# Fitting an antibody to a MIP18 family-like protein

A tryptophan, the bulkiest of side chains, sits in a loop at the tail of our target, a MIP18 family-like domain-containing protein from Sulfurihydrogenibium. The site also includes acidic loop residues and several hydrophobic helix residues.

Target sequence: MVQKIYEIMKDIYDPEIPLNFVDLGLIKSITLNGNEVNIVMTLTSPECPLKDVIVQNIQNRILSEIENVEKVNIYFDFTKVWTASDISKEGREKLKKLGWNL

Starting antibody Fv: VH: QVKLVESGGGVVQPGRSLRLSCEASGFTVRDYSMHWVRQAPGKGLEWVAVIWRAADITYYADSVKGRFTISRDNSKNTVFMQMDSLRAEDTAVYYCHRGNHGLGVAFDYWGQGTLVTVSS VL: DIQMTQSPSTLSASVGDRVTITCRASQSISNYLAWYQQKAGKAPKLLIYKASSLYSGVPSRFSGSGSETDFTLTISSLQPDDVATYYCQQGYSSPRTFGQGTKVEIK

Backbone model:
Amino acid sequence: MVQKIYEIMKDIYDPEIPLNFVDLGLIKSITLNGNEVNIVMTLTSPECPLKDVIVQNIQNRILSEIENVEKVNIYFDFTKVWTASDISKEGREKLKKLGWNL
Amino acid sequence: QVKLVESGGGVVQPGRSLRLSCEASGFTVRDYSMHWVRQAPGKGLEWVAVIWRAADITYYADSVKGRFTISRDNSKNTVFMQMDSLRAEDTAVYYCHRGNHGLGVAFDYWGQGTLVTVSS
Amino acid sequence: DIQMTQSPSTLSASVGDRVTITCRASQSISNYLAWYQQKAGKAPKLLIYKASSLYSGVPSRFSGSGSETDFTLTISSLQPDDVATYYCQQGYSSPRTFGQGTKVEIK
């Protein structure tokens, strides 16, 4: 179940850069508590103007694609500041293949 | 209120360089992908470059790749474009923009632009 | 790159006419389509985002429709203030390409 949620997260992309949230290094943990999914994640900035859009997209995808999930709770953890070094090796390779300069 | 002010345009000969600046206010450039778009006299709009919101990760139109460099200074809330090896076809008004992802990456605010003229 | 093709290139109509401009994408862009109005000597202004959503302060005579590859901007009753060039722009992927423009005139 948790693995299936990770696969969904790998299909959710940043709206500008063609990189999913797992490759961006934004996901801290995914846990289940009964019928509730708890996601701890970060963003590239605490003041990200996309926060509400991101939350809504994640919740909608999980609720629509996974049976027996009644609620998706998203908690933001900004104690460690995100940097570009948090982008996975796979993510960096994908960007280079698509013509992005790192 | 959101405001974008472009500067640094001028008249230069082919092969020379210019550096454009874009001062932003009413939002933090670090939080948005920042873009340059240009318009040649009497022509349509052409997208030029983007710098991603969280890191110096960039992408360029084929027409400028290798000659133009987009950058930013977050402490000055300013975006730059270094334009090297300028050609006559680079003659245009240059606009900077924030990519508003809540609007499907539409460009919601436009400044006055800055004119670059490349001629002998 | 996603090519955006607008038609017609020029459109001449009378005040009060219903005006329709089309934009076709070379591949699906879902609903990530914006429309801009540019009056002579001015910077463009956003009219429509996400194919059909009216931007703040834009008159209700403007509307947008379509999805995937085929999109339409409609002016329900053309006004003299609507004389301008109109551009579509895809927001689906970089580079953020524009249509070539449609010039709207009063005959």

All structures and binding outcomes here come from computation, not measurement. Numbering runs sequentially along each chain. Binder residues are marked heavy or light, and unmarked residues, such as that tryptophan, Trp100, are the target's. Each candidate is built from and compared with the reference, the best design so far.

## 1. Does heavy Y32N + W52Y + G102F improve complementarity with the target?

No, predicted binding worsens sharply. In the reference, heavy Tyr32 rests against Pro49, while heavy Trp52 in CDR-H2 hydrogen-bonds to Asp14 and touches Glu16, Ile17, Leu24, Thr44 and Trp82. Heavy Gly102 has no steady partner. The candidate cannot be placed reliably, but a smaller ring at heavy 52 plausibly covers less of that patch.

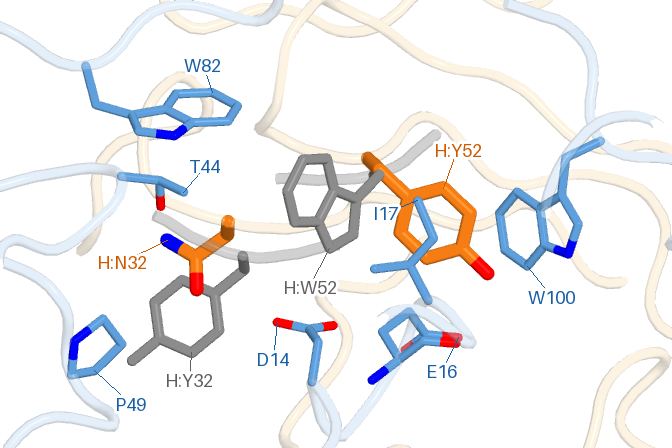
Heavy W52Y + Y32N overlaid on the reference pose near Asp14, Pro49 and Trp82, with old side chains gray, new ones orange and target residues blue. These views use one predicted model apiece and draw its polar contacts as dashes; only those that persist from model to model count as bonds in the text.

## 2. Does heavy R53K + Y59R + V105L enhance binding?

No, it is predicted to reduce binding, and its pose is uncertain. Heavy Arg53 forms a salt bridge with Asp14, heavy Tyr59 lies against Gly99 and Trp100, and heavy Val105 grazes Pro15 and Glu16. Lysine keeps the charge but lacks arginine's forked hydrogen-bonding tip, which may matter.

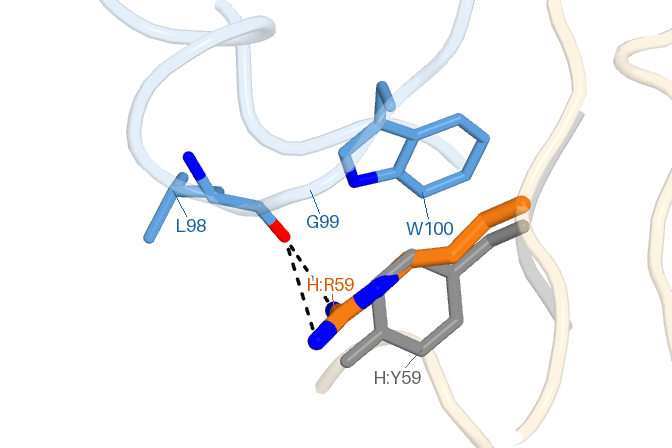
Heavy Y59R beside Leu98, Gly99 and Trp100.

## 3. Does binding survive heavy I57R + H101Y + light S94Y intact?

No, it weakens greatly in the prediction, with no dependable pose. Heavy Ile57 sits among Ile17, Leu95, Trp100 and Leu102, probably poor company for a charge. Heavy His101 hydrogen-bonds to Glu16 and touches Pro15 and Leu50, while light Ser94 meets Trp100. No single swap can be blamed.

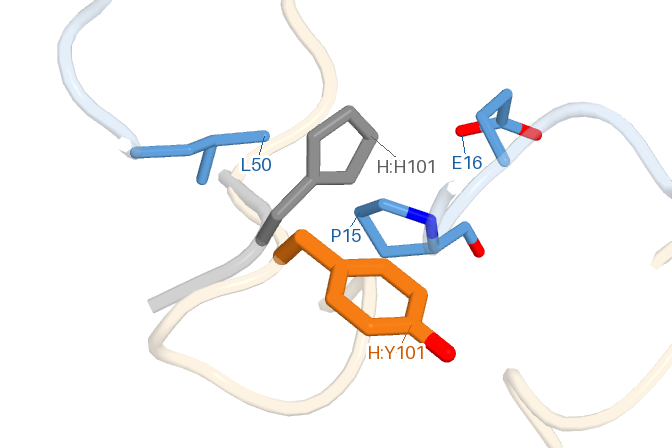
Heavy H101Y overlaid on the reference pose near Pro15, Glu16 and Leu50.

## 4. Is heavy W52S + R53Q a gain-of-affinity change?

No, it reduces predicted affinity. The pose is unresolved, but serine cannot supply the broad surface of heavy Trp52, and neutral glutamine cannot form a salt bridge with Asp14.

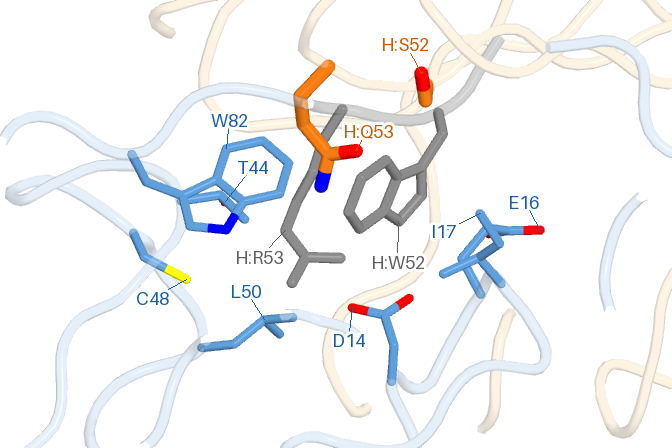
Heavy W52S + R53Q overlaid on the reference pose near Asp14, Glu16 and Trp82.

## 5. Were the binder to carry heavy Y59D + H101Y + light S94T, how would it fare?

Likely far worse than the reference, and no trustworthy pose emerges. Two contacts with Trp100 change, along with the heavy His101 bond to Glu16. Aspartate at heavy 59 seems a poor substitute for a ring beside tryptophan.

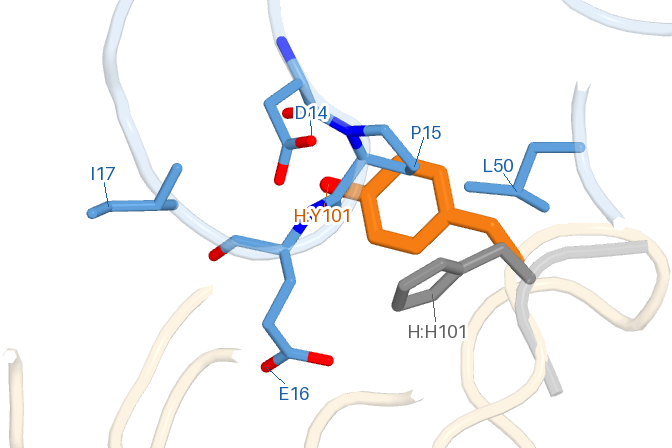
Heavy H101Y overlaid on the reference pose near Pro15, Glu16 and Leu50.

## 6. Does heavy S33Y + I57D improve the fit to the target?

No, computed binding worsens greatly. Without a reliable pose we can only infer why: tyrosine may crowd Glu16, which heavy Ser33 in CDR-H1 already touches, and aspartate puts a charge into the hydrophobic surroundings of heavy 57.

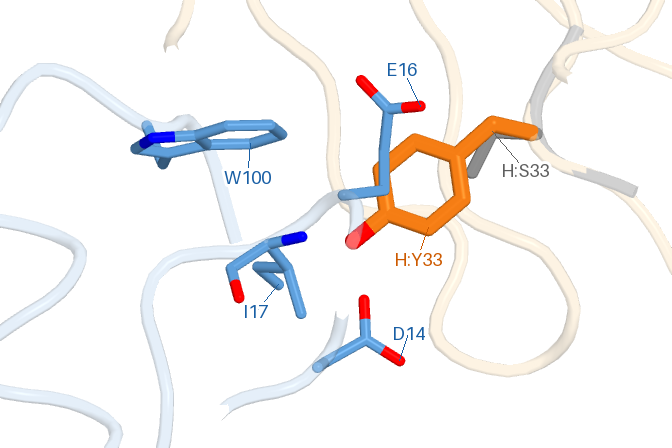
Heavy S33Y overlaid on the reference pose near Asp14, Glu16 and Ile17.

## 7. Does heavy R30M + V50Y + Y59G enhance binding?

No, predicted binding drops steeply and the placement is doubtful. Heavy Arg30 has no steady target contact, but heavy Val50 and heavy Tyr59 both meet Trp100. Enlarging one and stripping away the other may spoil the fit around that ring.

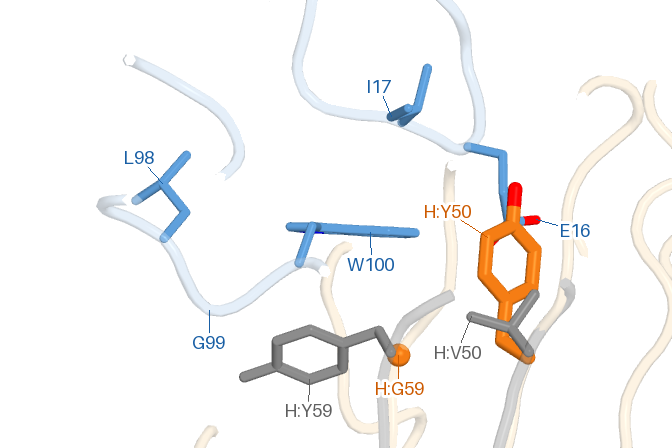
Heavy V50Y + Y59G overlaid on the reference pose near Gly99 and Trp100.

## 8. Does binding survive heavy D31Q + S33Y + V50A intact?

No, the modelled binding is far weaker, with no settled pose. The original residues touch Pro49, Glu16 and Trp100, respectively. Tyrosine may again be too large at heavy 33, and alanine offers Trp100 less surface.

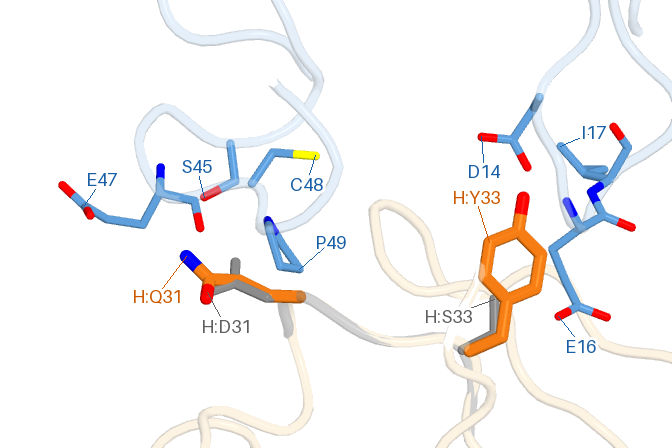
Heavy S33Y + D31Q overlaid on the reference pose near Glu16, Glu47 and Pro49.

## 9. Is heavy S33T + A54G + Y59L a gain-of-affinity change?

Yes, predicted affinity improves greatly, and this candidate becomes the reference. Heavy Thr33 adds a hydrogen bond to Glu16, perhaps because its methyl group steadies the hydroxyl. Heavy Leu59 keeps the contacts with Gly99 and Trp100, so a ring appears unnecessary there.

Heavy Gly54 only brushes Thr44 and Trp82, where alanine pressed closer, and neighboring heavy Arg53 now reaches Cys48. The three swaps share the credit.

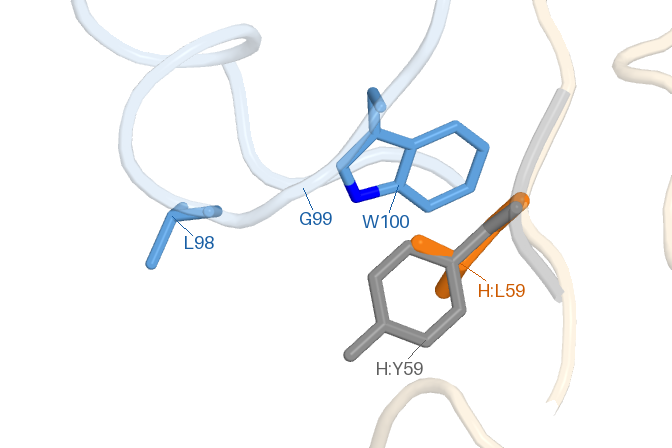
Heavy Y59L beside Leu98, Gly99 and Trp100.

## 10. Were the binder to carry heavy R53S + G102V + L103I, how would it fare?

Likely far worse than the reference. There, heavy Arg53 bridges both Asp14 and Glu16 and lies along Cys48 and Leu50. Serine manages only a hydrogen bond to Glu16. Heavy Trp52 also loses Asp14, and heavy Ile57 loses Ile17.

In CDR-H3, heavy Val102 merely grazes Leu50 and Val53, and heavy Ile103 finds no steady partner. Removing the arginine is the likeliest cause.

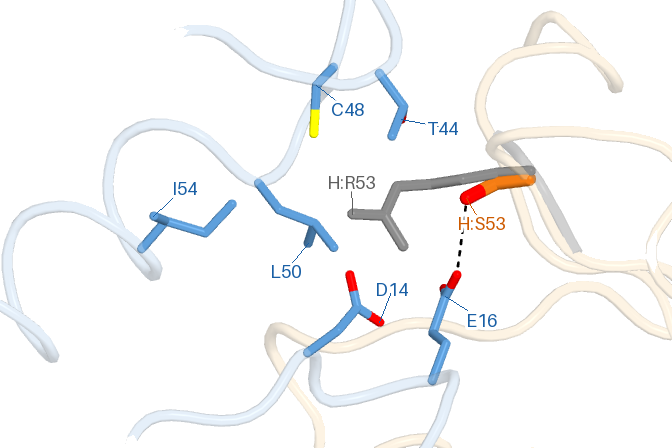
Heavy R53S near Asp14, Glu16, Cys48 and Leu50.

## 11. Does heavy D31A + Y32F improve complementarity with the target?

No, predicted binding worsens. In the reference, heavy Asp31 hydrogen-bonds to Ser45 and touches Glu47, whereas alanine only skims Glu47 and Pro49. Heavy Phe32 retains Pro49, so the missing hydrogen bond is the more evident cost. Heavy Ile57 gains Leu95, but heavy Trp52 loses Glu16 and heavy Arg53 loses Cys48.

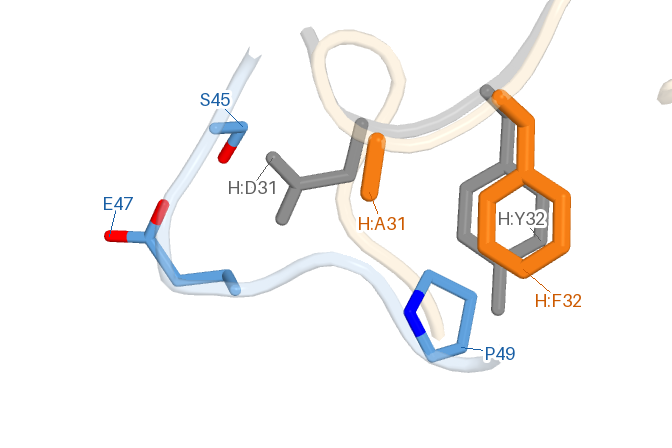
Heavy D31A + Y32F beside Ser45, Glu47 and Pro49.

## 12. Does heavy R53F + G54S enhance binding?

No, it is predicted to reduce binding severely, and the pose becomes unreliable. Phenylalanine cannot pair with Asp14 or Glu16, and serine may lack room beside Thr44 and Trp82.

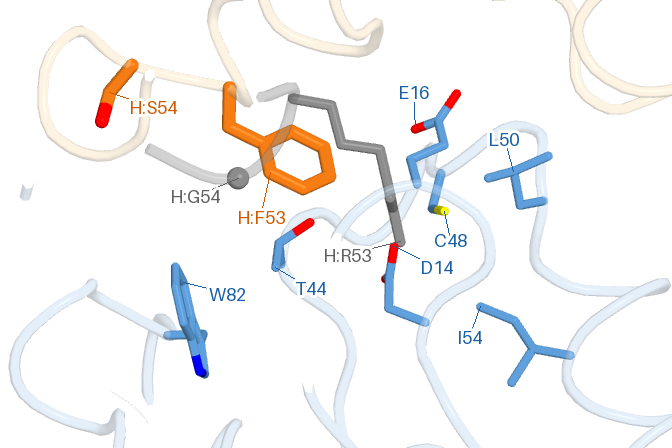
Heavy R53F + G54S overlaid on the reference pose near Asp14, Glu16, Thr44 and Trp82.

## 13. Does binding survive heavy D31N + light S94Y intact?

Yes, and it improves in the prediction, so both swaps are carried forward. Heavy Asn31 keeps the Ser45 hydrogen bond and the Glu47 contact while shedding a negative charge that may repel Glu47. Light Tyr94 in CDR-L3 still meets Trp100 and adds a hydrogen bond to the Glu16 backbone, although heavy Trp52 loses its bond to Asp14.

Light S94Y also appears in candidate 3, which suggests that the trouble there lies in its companions or the earlier background.

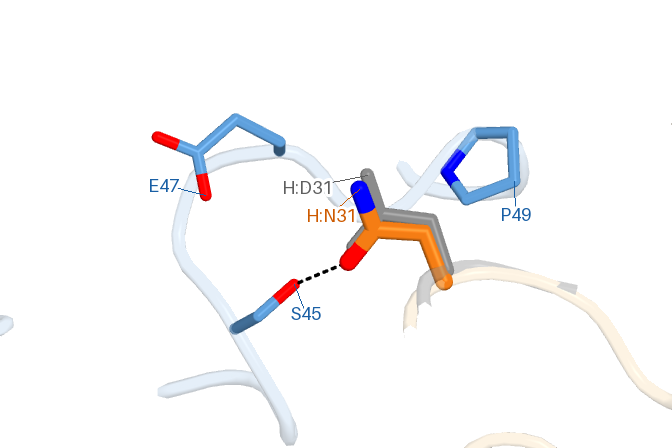
Heavy D31N beside Ser45, Glu47 and Pro49.

## 14. Is heavy Y32I + T58W + H101Y a gain-of-affinity change?

No, predicted affinity falls sharply. Heavy Ile32 retains Pro49. Heavy Trp58 keeps the backbone pairing with Asn101 and adds contacts there and with Leu102. Heavy Tyr101 touches Pro15, Glu16 and Leu50, where histidine meets Pro49 and Leu50. These contacts do not explain the loss, though every candidate with heavy H101Y fares badly.

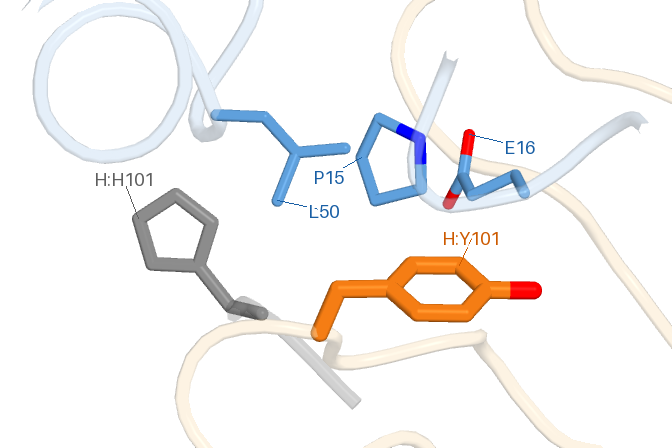
Heavy H101Y near Pro15, Glu16 and Leu50, with the reference overlaid on the new pose.

## 15. Were the binder to carry heavy R53D + H101N, how would it fare?

Likely far worse than the reference. Heavy Asp53 trades the salt bridges for a hydrogen bond to Thr44, and heavy Asn101 touches only Pro15. Heavy Trp52 leaves Asp14, Glu16 and Thr44 for Ile87 and Leu95, while heavy His35 gains a bond to Glu16. Reversing a charge beside two acids probably drives this rearrangement.

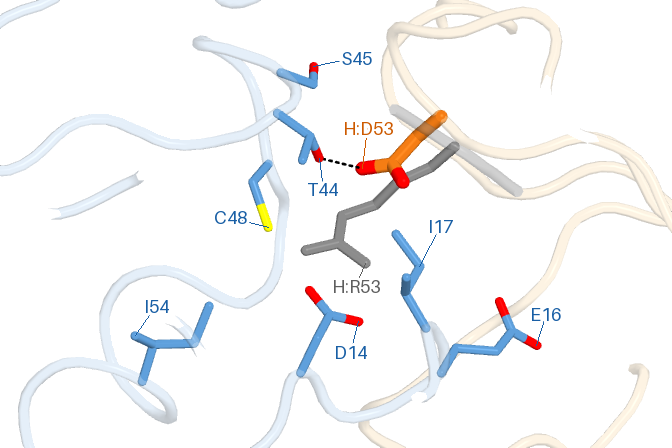
Heavy R53D near Asp14, Glu16 and Thr44.

## 16. Does heavy V105I + A106G + light G91S improve the fit to the target?

Yes, computed binding improves, giving a new reference. Heavy Val105 in CDR-H3 only brushes Pro15, but isoleucine settles against hydrophobic Leu50 and Val53. Heavy Asn31 gives up its Glu47 contact. Heavy Gly106 and light Ser91 make no steady target contacts, yet may help shape the loops, so the isoleucine cannot take sole credit.

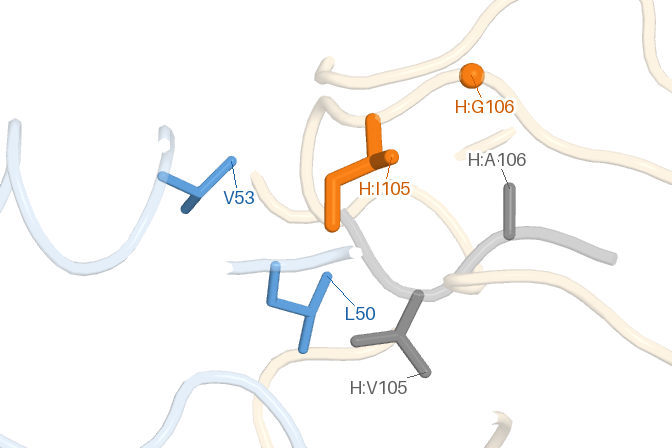
Heavy V105I + A106G near Leu50 and Val53, with the previous reference overlaid on the new pose.

## 17. Does heavy I57T + T58D + light Y94H enhance binding?

No, it reduces predicted binding, and the binder shifts. Heavy Thr57 meets Asn101 instead of Ile17 and Trp100, and heavy Asp58 keeps a hydrogen bond to Asn101. Light His94 still touches Trp100 but bonds to the backbone of Leu98 instead of Glu16.

Heavy Trp52 gains contacts from Trp100 to Leu102, while CDR-H1 loses its links to Ser45, Pro49 and Glu16. Weakening the hydrophobic anchor at heavy 57 may allow the slide.

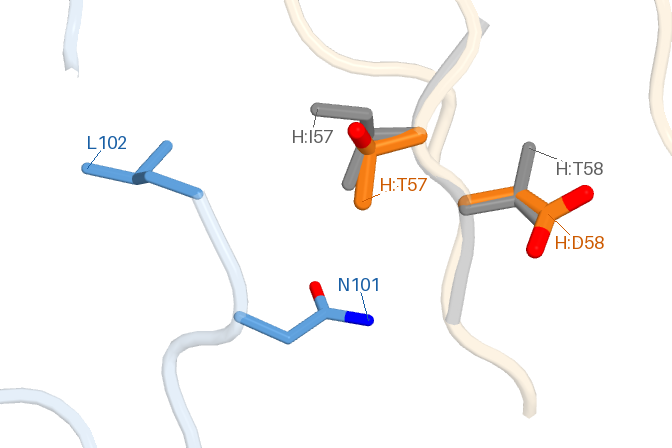
Heavy I57T + T58D near Asn101 and Leu102, with the reference overlaid on the new pose.

## 18. Does binding survive heavy Y32G + T33S + G54V intact?

No, it is predicted to weaken greatly, and no dependable pose remains. Glycine removes the ring beside Pro49, serine may loosen the Glu16 hydrogen bond, and valine may crowd Thr44 and Trp82.

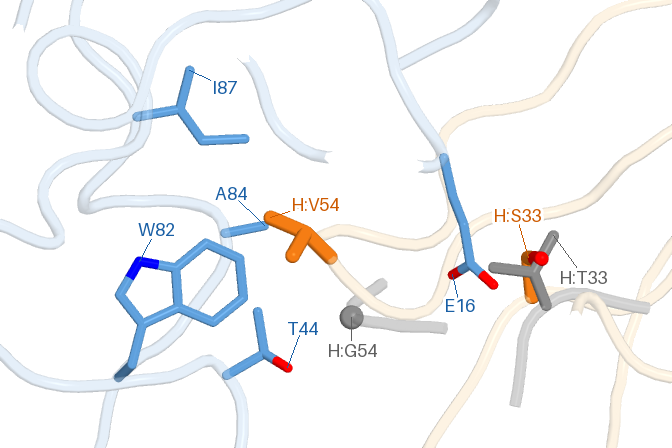
Heavy G54V + T33S overlaid on the reference pose near Glu16, Thr44 and Trp82.

## What this target asks of a binder

The best design is candidate 16, carrying heavy D31N + S33T + A54G + Y59L + V105I + A106G and light G91S + S94Y. Its predicted binding is far better than the starting design's, and its interface is modelled with confidence.

Final sequence: VH: QVKLVESGGGVVQPGRSLRLSCEASGFTVRNYTMHWVRQAPGKGLEWVAVIWRGADITLYADSVKGRFTISRDNSKNTVFMQMDSLRAEDTAVYYCHRGNHGLGIGFDYWGQGTLVTVSS VL: DIQMTQSPSTLSASVGDRVTITCRASQSISNYLAWYQQKAGKAPKLLIYKASSLYSGVPSRFSGSGSETDFTLTISSLQPDDVATYYCQQSYSYPRTFGQGTKVEIK

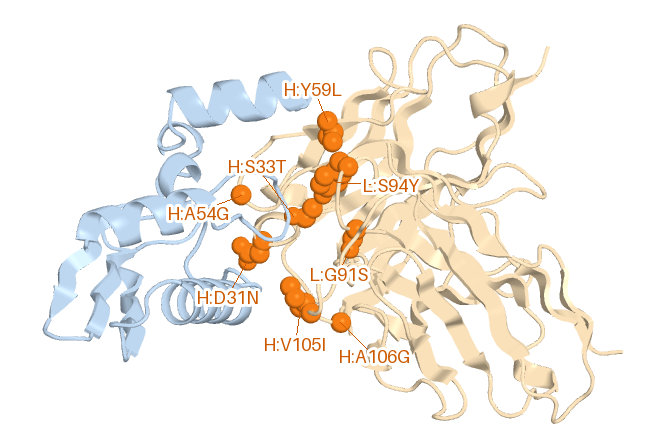
The final complex, with the target pale blue, the binder pale orange and side chains that differ from the start as orange spheres.

Around Asp14 and Glu16, the predictions favor arginine at heavy 53 for salt bridges, threonine at heavy 33 for a hydrogen bond, and tyrosine at light 94 to reach the Glu16 backbone. Heavy Trp52 supplies a broad surface beside them, with glycine preferred at heavy 54.

Around Trp100, they favor aliphatic side chains: heavy Val50, heavy Ile57 and heavy Leu59, with the backbone of heavy 58 paired to Asn101. Elsewhere, neutral heavy Asn31 suits Ser45, heavy Tyr32 covers Pro49, and heavy Ile105 meets Leu50 and Val53.

Because swaps are always tested in groups, the cautions are inferences. The predictions argue against replacing heavy Trp52, heavy Arg53 or heavy His101, adding bulk at heavy 33, 50 or 54, and placing charged or small polar side chains at heavy 57 or 59.